# Mutating a minibinder against Arabidopsis coatomer subunit zeta

The target is coatomer subunit zeta from Arabidopsis: MILAVLFANSVGNVLIERFNGVPAEERLHWRSFLVKLGADNLKGVKNEELLVACHKSVYIVYTMLGDVSIFLVGKDEYDELALAETIYIITAAVKDVCGKPPTERVFLDKYGRICLCLDEIVWNGLLENTDKDRIKRLIRLKPPSEV

The starting minibinder: LVEEILRVFRGAVGDAPRFAELLGQMKSVIRDPNIARAFRSVQGDAAALIAQAEASDDPDERERLGRKQISLIRAFFNANPENGLLGDFLRAVN

Co-folded model of the target and the binder:
């Protein structure tokens, strides 16, 4: 199960969080832990270079994309390899929505679309969609027809 | 607190004017410009989902689009769990 997906800005404020199978009382600790892990280790790291940590029986894979840090936490079948595959599906989708690795402002301008992408990629703690073109079709929004 | 907000929005799924009114009320209590920018994106995508749902004859597609509308609202509040927006919004609705 993917226990957590977290996006944070360059000062460590959370932009998006998703938890699955994590009790509500533990979420603040996880949030604080992940933000500190990123602050300690992501400075000077190349875009999309993956960092891996193991904490108790879970794997953490995290990276930078533009001004945004991205964290995945997985257990059981979601080891470092599965999480690495998942995070690259996510970064590809975010880059496609934003047109580039985002600044925080661009991320906020596309916030709704990014959330829709994330829900199609990871659903109930499971990787649902892996194909970039399918994800784009599933999130495509048509304007109302005037005809 | 988030679940109370979501219950209010769930009651408006399928009622586009009411859903839009709730979005307007939520926007009216946002003070931080960065939060307002994120919410504007959510509001635009919710409007597009509502329009798709109203154009669809398929009940399953309408239900799926309704769940996505709620997912947008949930995502917005999950990123801001400890701010006063929940209290301000609930007061505005009541």
């Amino acid at each position: 199960m993917i226990l957590a997906v977290l996006f944070a800005n360059s000062v460590g404020n959370v932009l998006i969080e998703r938890f699955n199978g994590v009790p509500a009382e533990e979420r603040l600790h996880w949030r604080s832990f992940l933000v500190k892990l990123g602050a300690d280790n992501l400075k000077g790291v190349k875009n999309e270079e993956l960092l891996v940590a193991c904490h108790k029986s879970v794997y953490i894979v995290y990276t930078m994309l533009g001004d945004v840090s991205i964290f995945l936490v997985g257990k059981d079948e979601y080891d470092e390899l599965a999480l690495a595959e998942t995070i690259y599906i996510i970064t590809a989708a975010v880059k496609d929505v934003c047109g580039k690795p985002p600044t925080e402002r661009v991320f906020l301008d596309k916030y709704g679309r990014i959330c829709l992408c994330l829900d199609e990629i990871v659903w109930n703690g499971l990787l649902e969609n892996t194909d970039k073109d399918r994800i784009k079709r599933l999130i495509r929004l048509k304007p109302p027809s005037e005809v | 607190l988030v679940e109370e907000i979501l219950r209010v929005f769930r009651g408006a799924v399928g009622d586009a004017p009411r859903f839009a009114e709730l979005l307007g009320q939520m926007k009216s209590v946002i003070r931080d410009p960065n939060i307002a920018r994120a919410f504007r994106s959510v509001q635009g995508d919710a409007a597009a989902l509502i329009a798709q749902a109203e154009a669809s004859d398929d009940p399953d597609e309408r239900e799926r689009l309704g769940r996505k509308q709620i997912s947008l609202i949930r995502a917005f509040f999950n990123a801001n769990p400890e701010n006063g927006l929940l209290g301000d919004f609930l007061r505005a609705v009541n």

All structures and binding changes here were computed, and none was checked by experiment.

## Round 1: N78L

The binder's N78, on helix 4, rested against E17 on a target strand. Swapping it for leucine left predicted binding essentially unchanged. L78 only grazed E17, whose charge probably offered little to a nonpolar side chain. The starting design remained the baseline, the best design so far.

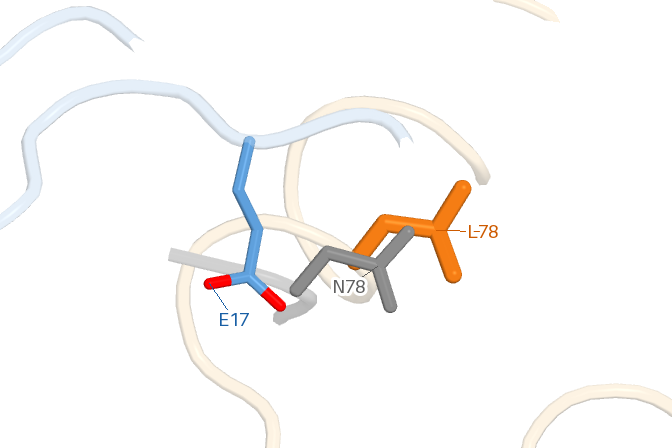
N78L beside the target's E17, with the old side chain in gray, the new one in orange and target residues in blue. Here and below, any dashes link polar atoms that lie close in one sampled model; the text counts only contacts that most of the models share.

## Round 2: Q52F

Q52, on binder helix 3, lay against L141 in a target loop. Phenylalanine here was predicted to impair binding and was dropped. F52 still met L141, but the binder's D45 lost that contact and leaned on the target's R113, while binder R64 came close to target R134. The ring may have disturbed its neighbors and brought like charges together.

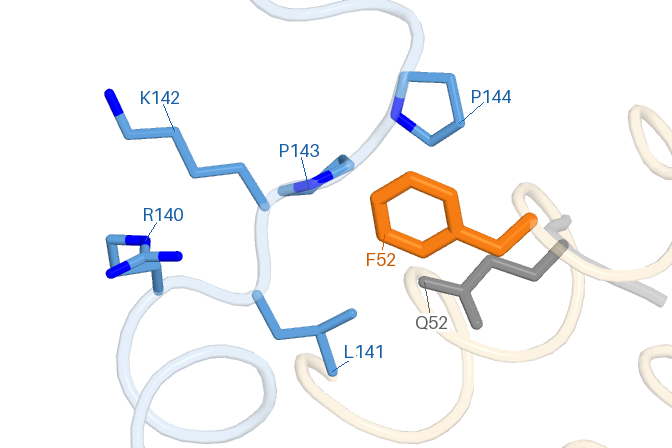
Q52F with the target stretch from R140 to P144.

## Round 3: A38L + L72K + N78F

The binder's A38 touched the target's Y111, L72 sat against G112 and L116, and N78 met E17. Mutating all three brought a large predicted loss, and the baseline stayed. No reliable binding arrangement emerged. Crowding at 38 or a charge in the nonpolar contact at 72 could be responsible, but the effects could not be separated.

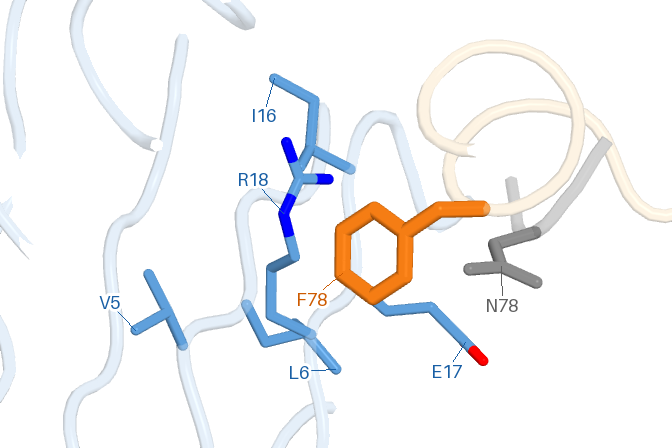
N78F, with the variant laid onto the baseline's pose, near target residues I16, E17 and R18.

## Round 4: L72V

This round shortened only L72, the helix 4 residue covering the target's G112 and L116. The valine variant underperformed in silico and was set aside. Its position on the target was uncertain. Valine is also nonpolar, but it may be too short to fill the space over a glycine, and it is less at home in a helix.

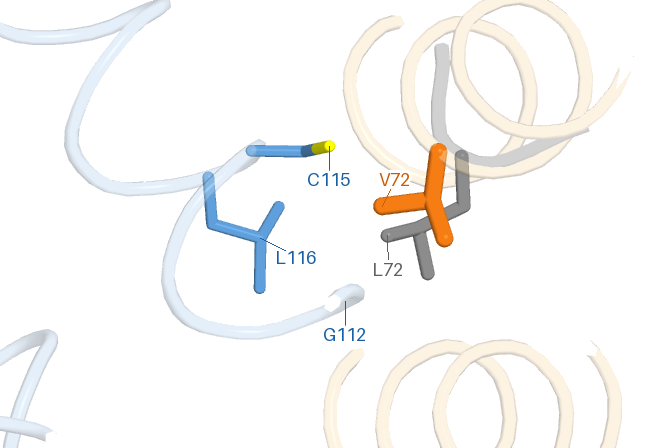
L72V with the target's G112, C115 and L116.

## Round 5: Q52E

Here the binder's Q52, next to the target's L141, became glutamate. Predicted binding held about level, so the glutamine stayed. E52 made only faint contact with L141. A side chain of similar shape seemed tolerable, though its charge found no evident partner.

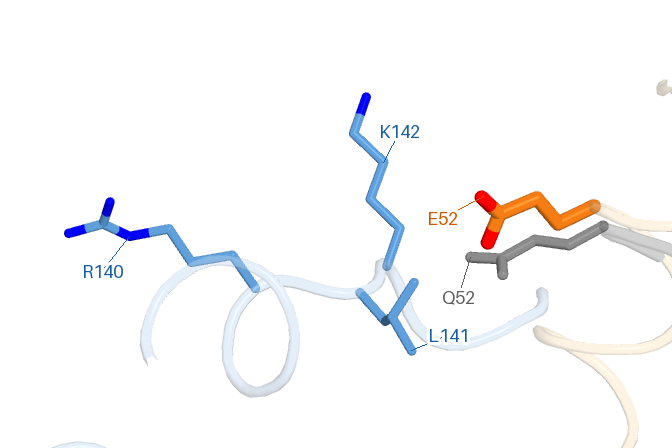
Q52E beside the target's R140, L141 and K142.

## Round 6: R37K

R37, on binder helix 3, formed a salt bridge with the target's D109 and lay against L108 and the like-charged R105. With lysine, the design was predicted to bind worse and was not kept. It could not be placed on the target with confidence. Since the charge was preserved, arginine's longer reach and broad, hydrogen-bonding tip may be what mattered.

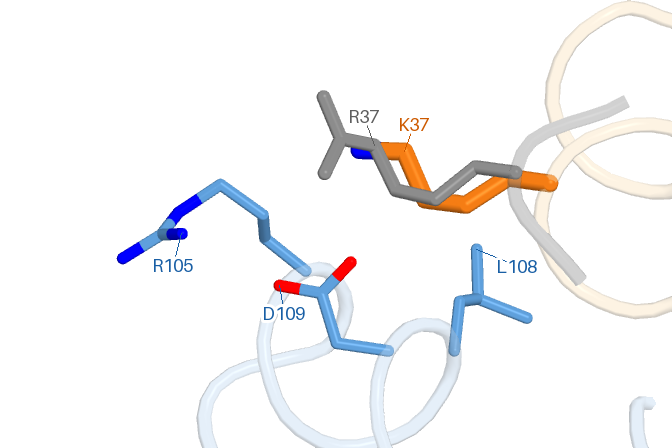
R37K with the target's R105, L108 and D109.

## Round 7: P81S

P81, in a binder loop, just brushed R31 on a target helix. Serine was predicted to improve binding, and P81S entered the baseline. S81 touched R31 just as lightly, so the contacts did not explain the gain. Removing proline's backbone constraint may have let the loop settle more comfortably.

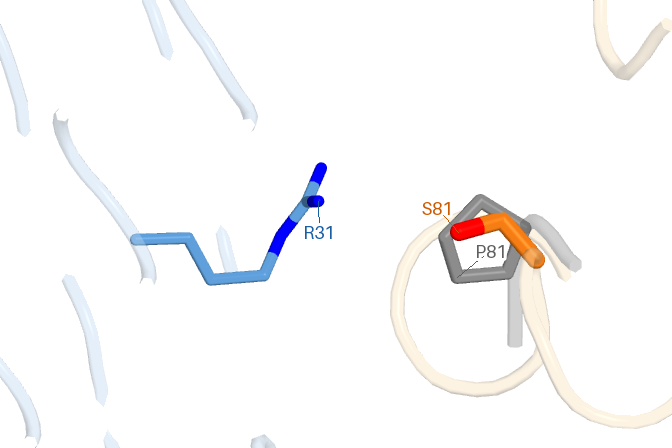
P81S near the target's R31.

## Round 8: V42Q

The binder's V42, on helix 3, nestled against the target's Y111. Glutamine caused a steep predicted loss and was discarded. No dependable model of the complex resulted. A longer, polar side chain was probably a poor substitute for compact hydrocarbon beside the aromatic ring.

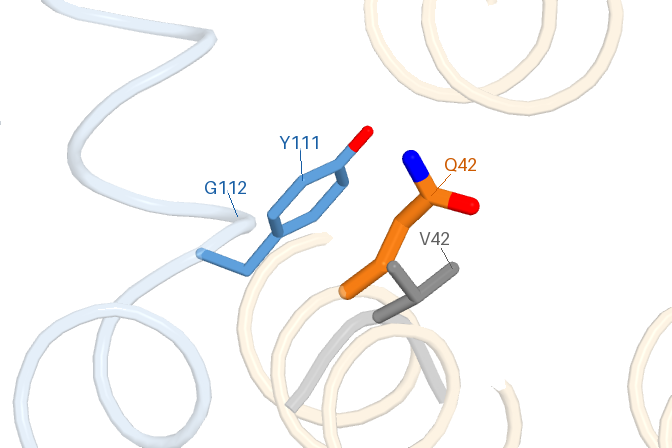
V42Q with the target's Y111 and G112.

## Round 9: A38T

One helical turn away, the binder's A38 also touched the target's Y111. Threonine was predicted to impair binding severely, so alanine stayed. T38 still contacted Y111, leaving no obvious explanation. A tight space that admits only a small side chain would fit both this result and the one involving A38L.

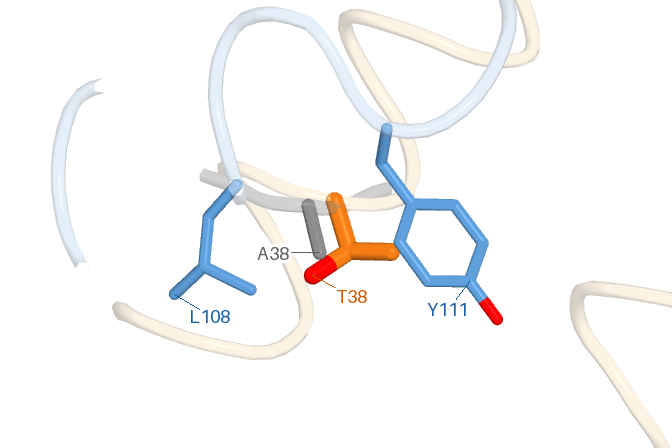
A38T beside the target's L108 and Y111.

## Round 10: A48L + F76W + S81H

The binder's A48 rested on the target's L141, while F76 and S81 skimmed Y111 and R31, respectively. The triple mutant was predicted to bind worse and went no further. L48 kept the L141 contact, W76 pressed against Y111, and H81 had no consistent partner. The added bulk brought no net benefit, though no single mutation could be blamed.

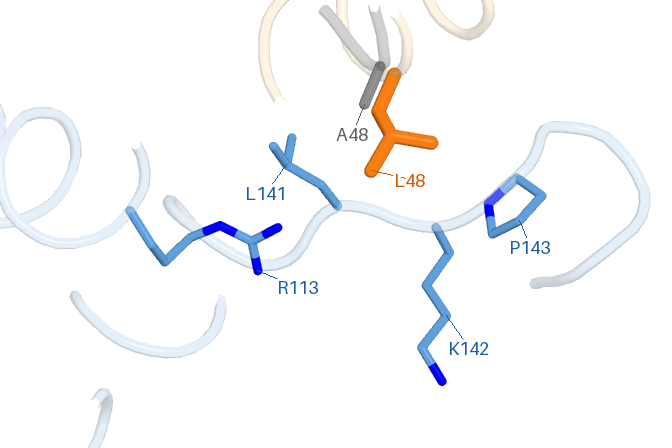
A48L with the target's R113, L141, K142 and P143.

## Round 11: A75Y

A75, on binder helix 4, touched the target's C115 and made a backbone hydrogen bond to Y111. Tyrosine produced a large predicted gain and joined the baseline.

Y75 kept those interactions, extended across I16, R18, L118 and D119, and hydrogen-bonded to R18 and D119. Alanine had apparently left room between the target's strand and helix. Tyrosine suits such a site because its ring can cover nonpolar surface while its hydroxyl meets charged neighbors. This seemingly outweighed the loss of a hydrogen bond from binder K68 to the target's L138 backbone.

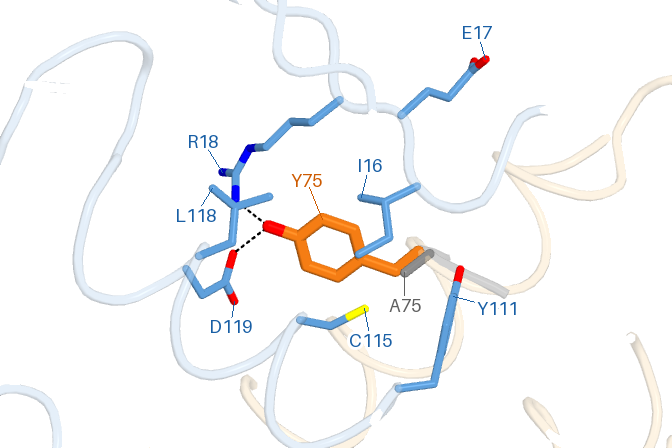
A75Y among target residues including I16, R18, C115, L118 and D119.

## Round 12: V42I + Q52E + Y75H

In the baseline, binder V42 contacted the target's Y111, Q52 only skirted R140 through K142, and Y75 spanned the site from I16 to D119. Changing them together gave a predicted loss, and the baseline stood.

I42 still met Y111, and E52 grazed L141. H75 retained C115 and a hydrogen bond to D119 but no longer reached I16, R18 or L118. The smaller ring was a plausible cause, especially as Q52E had been neutral earlier, but V42I could also have contributed.

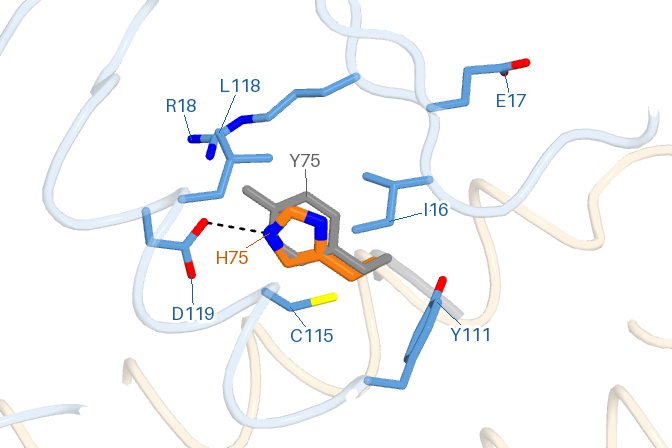
Y75H with the target's I16, R18, C115, L118 and D119, among others.

## Round 13: A48P + Y75K + S81L

The binder's A48 lay on the target's L141, Y75 occupied its site beside C115, and S81 now hydrogen-bonded to R31. The variant replacing all three underperformed badly in silico and was rejected. Its binding arrangement was unresolved. Proline could have disrupted helix 3, lysine lacks tyrosine's flat ring, and leucine has no hydroxyl to offer R31. Any of these might have mattered.

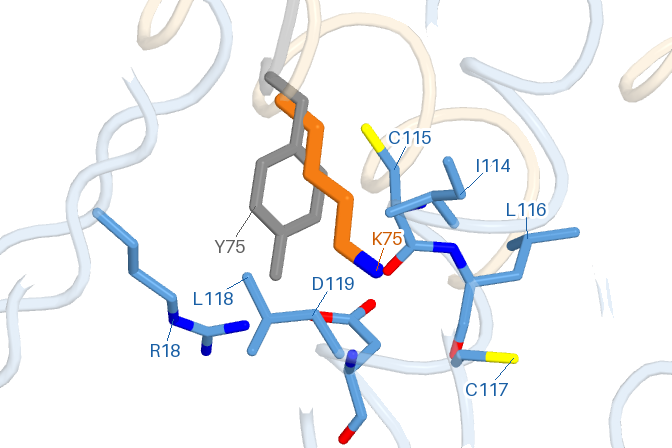
Y75K, with the variant laid onto the baseline's pose, near the target's R18 and I114 through D119.

## Round 14: L1S + S28R + N78D

Neither L1, at the binder's N-terminus, nor S28, on helix 2, had a lasting target contact, and N78 by now barely reached the target's E17. The triple mutant outperformed the baseline in silico and replaced it.

S1 and R28 remained off the interface, and D78 only brushed E17, a fellow acid. These contacts did not account for the gain. An effect on the binder's own fold was possible, but none of the three was tested alone.

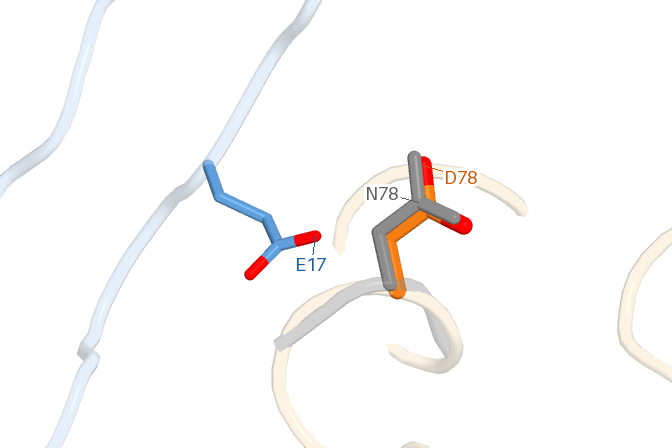
N78D beside the target's E17.

## Round 15: S41Q

S41, on binder helix 3, sat against the target's Y111 and hydrogen-bonded to the backbone of D109, Y111 and G112. Glutamine was predicted to bind far worse, and serine was retained.

Q41 bonded to K110 instead, and the binder shifted. Its N34 and R37 came away from the target's L108, and R37 stopped packing against R105. Binder R64 gained a salt bridge to target E120 but also approached R134. Serine's short reach probably let the helix lie close to the target backbone, whereas glutamine displaced it.

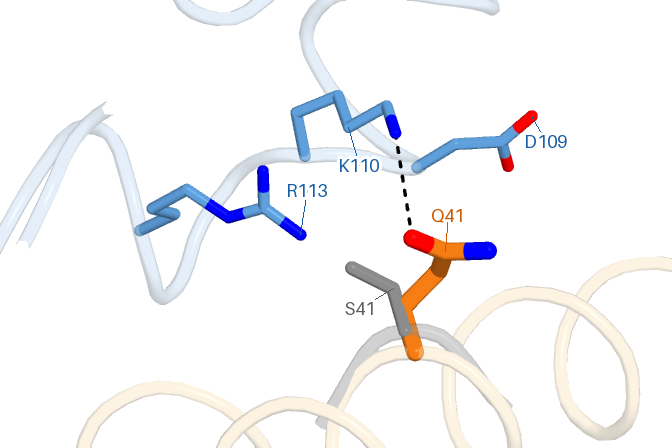
S41Q, with the old binder laid onto the new pose, near the target's D109, K110 and R113.

## The final design

The best design carried L1S + S28R + A75Y + N78D + P81S: SVEEILRVFRGAVGDAPRFAELLGQMKRVIRDPNIARAFRSVQGDAAALIAQAEASDDPDERERLGRKQISLIRYFFDANSENGLLGDFLRAVN

It was predicted to bind far better than the starting design, with a confidently modelled interface. In that model, Y75 kept its broad packing and its hydrogen bond to the target's D119, though not the one to R18. The bond from binder K68 to target L138 was present again.

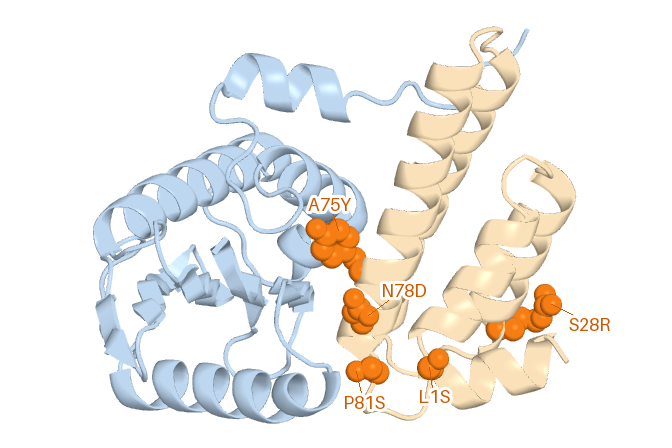
The whole final complex, with the target in pale blue, the binder in pale orange and side chains that differ from the start as orange spheres.

## What this target wants from a binder

The predictions favored a close fit between binder helix 3 and the target around Y111 and G112. That meant a small alanine at 38, a short hydrogen-bonding serine at 41 and a compact, nonpolar valine at 42. Longer or more polar replacements there brought large predicted losses. At 37, arginine was preferred to lysine beside the target's D109.

On helix 4, they favored leucine over valine at 72, covering the target's G112 and L116. Above all, they favored tyrosine at 75, with its ring among I16, C115 and L118 and its hydroxyl available to D119. Salt bridges from binder D45 to target R113 and from binder K68 to target E120 also featured in the final interface, though neither residue was mutated.

Toward the edges, the models preferred serine to proline at 81, tolerated leucine or aspartate at 78, and accepted glutamate but disfavored phenylalanine at 52. Extra bulk was best avoided where the binder already lay close to the target. It paid off in the predictions at 75, where there appeared to be space to fill and polar partners within reach.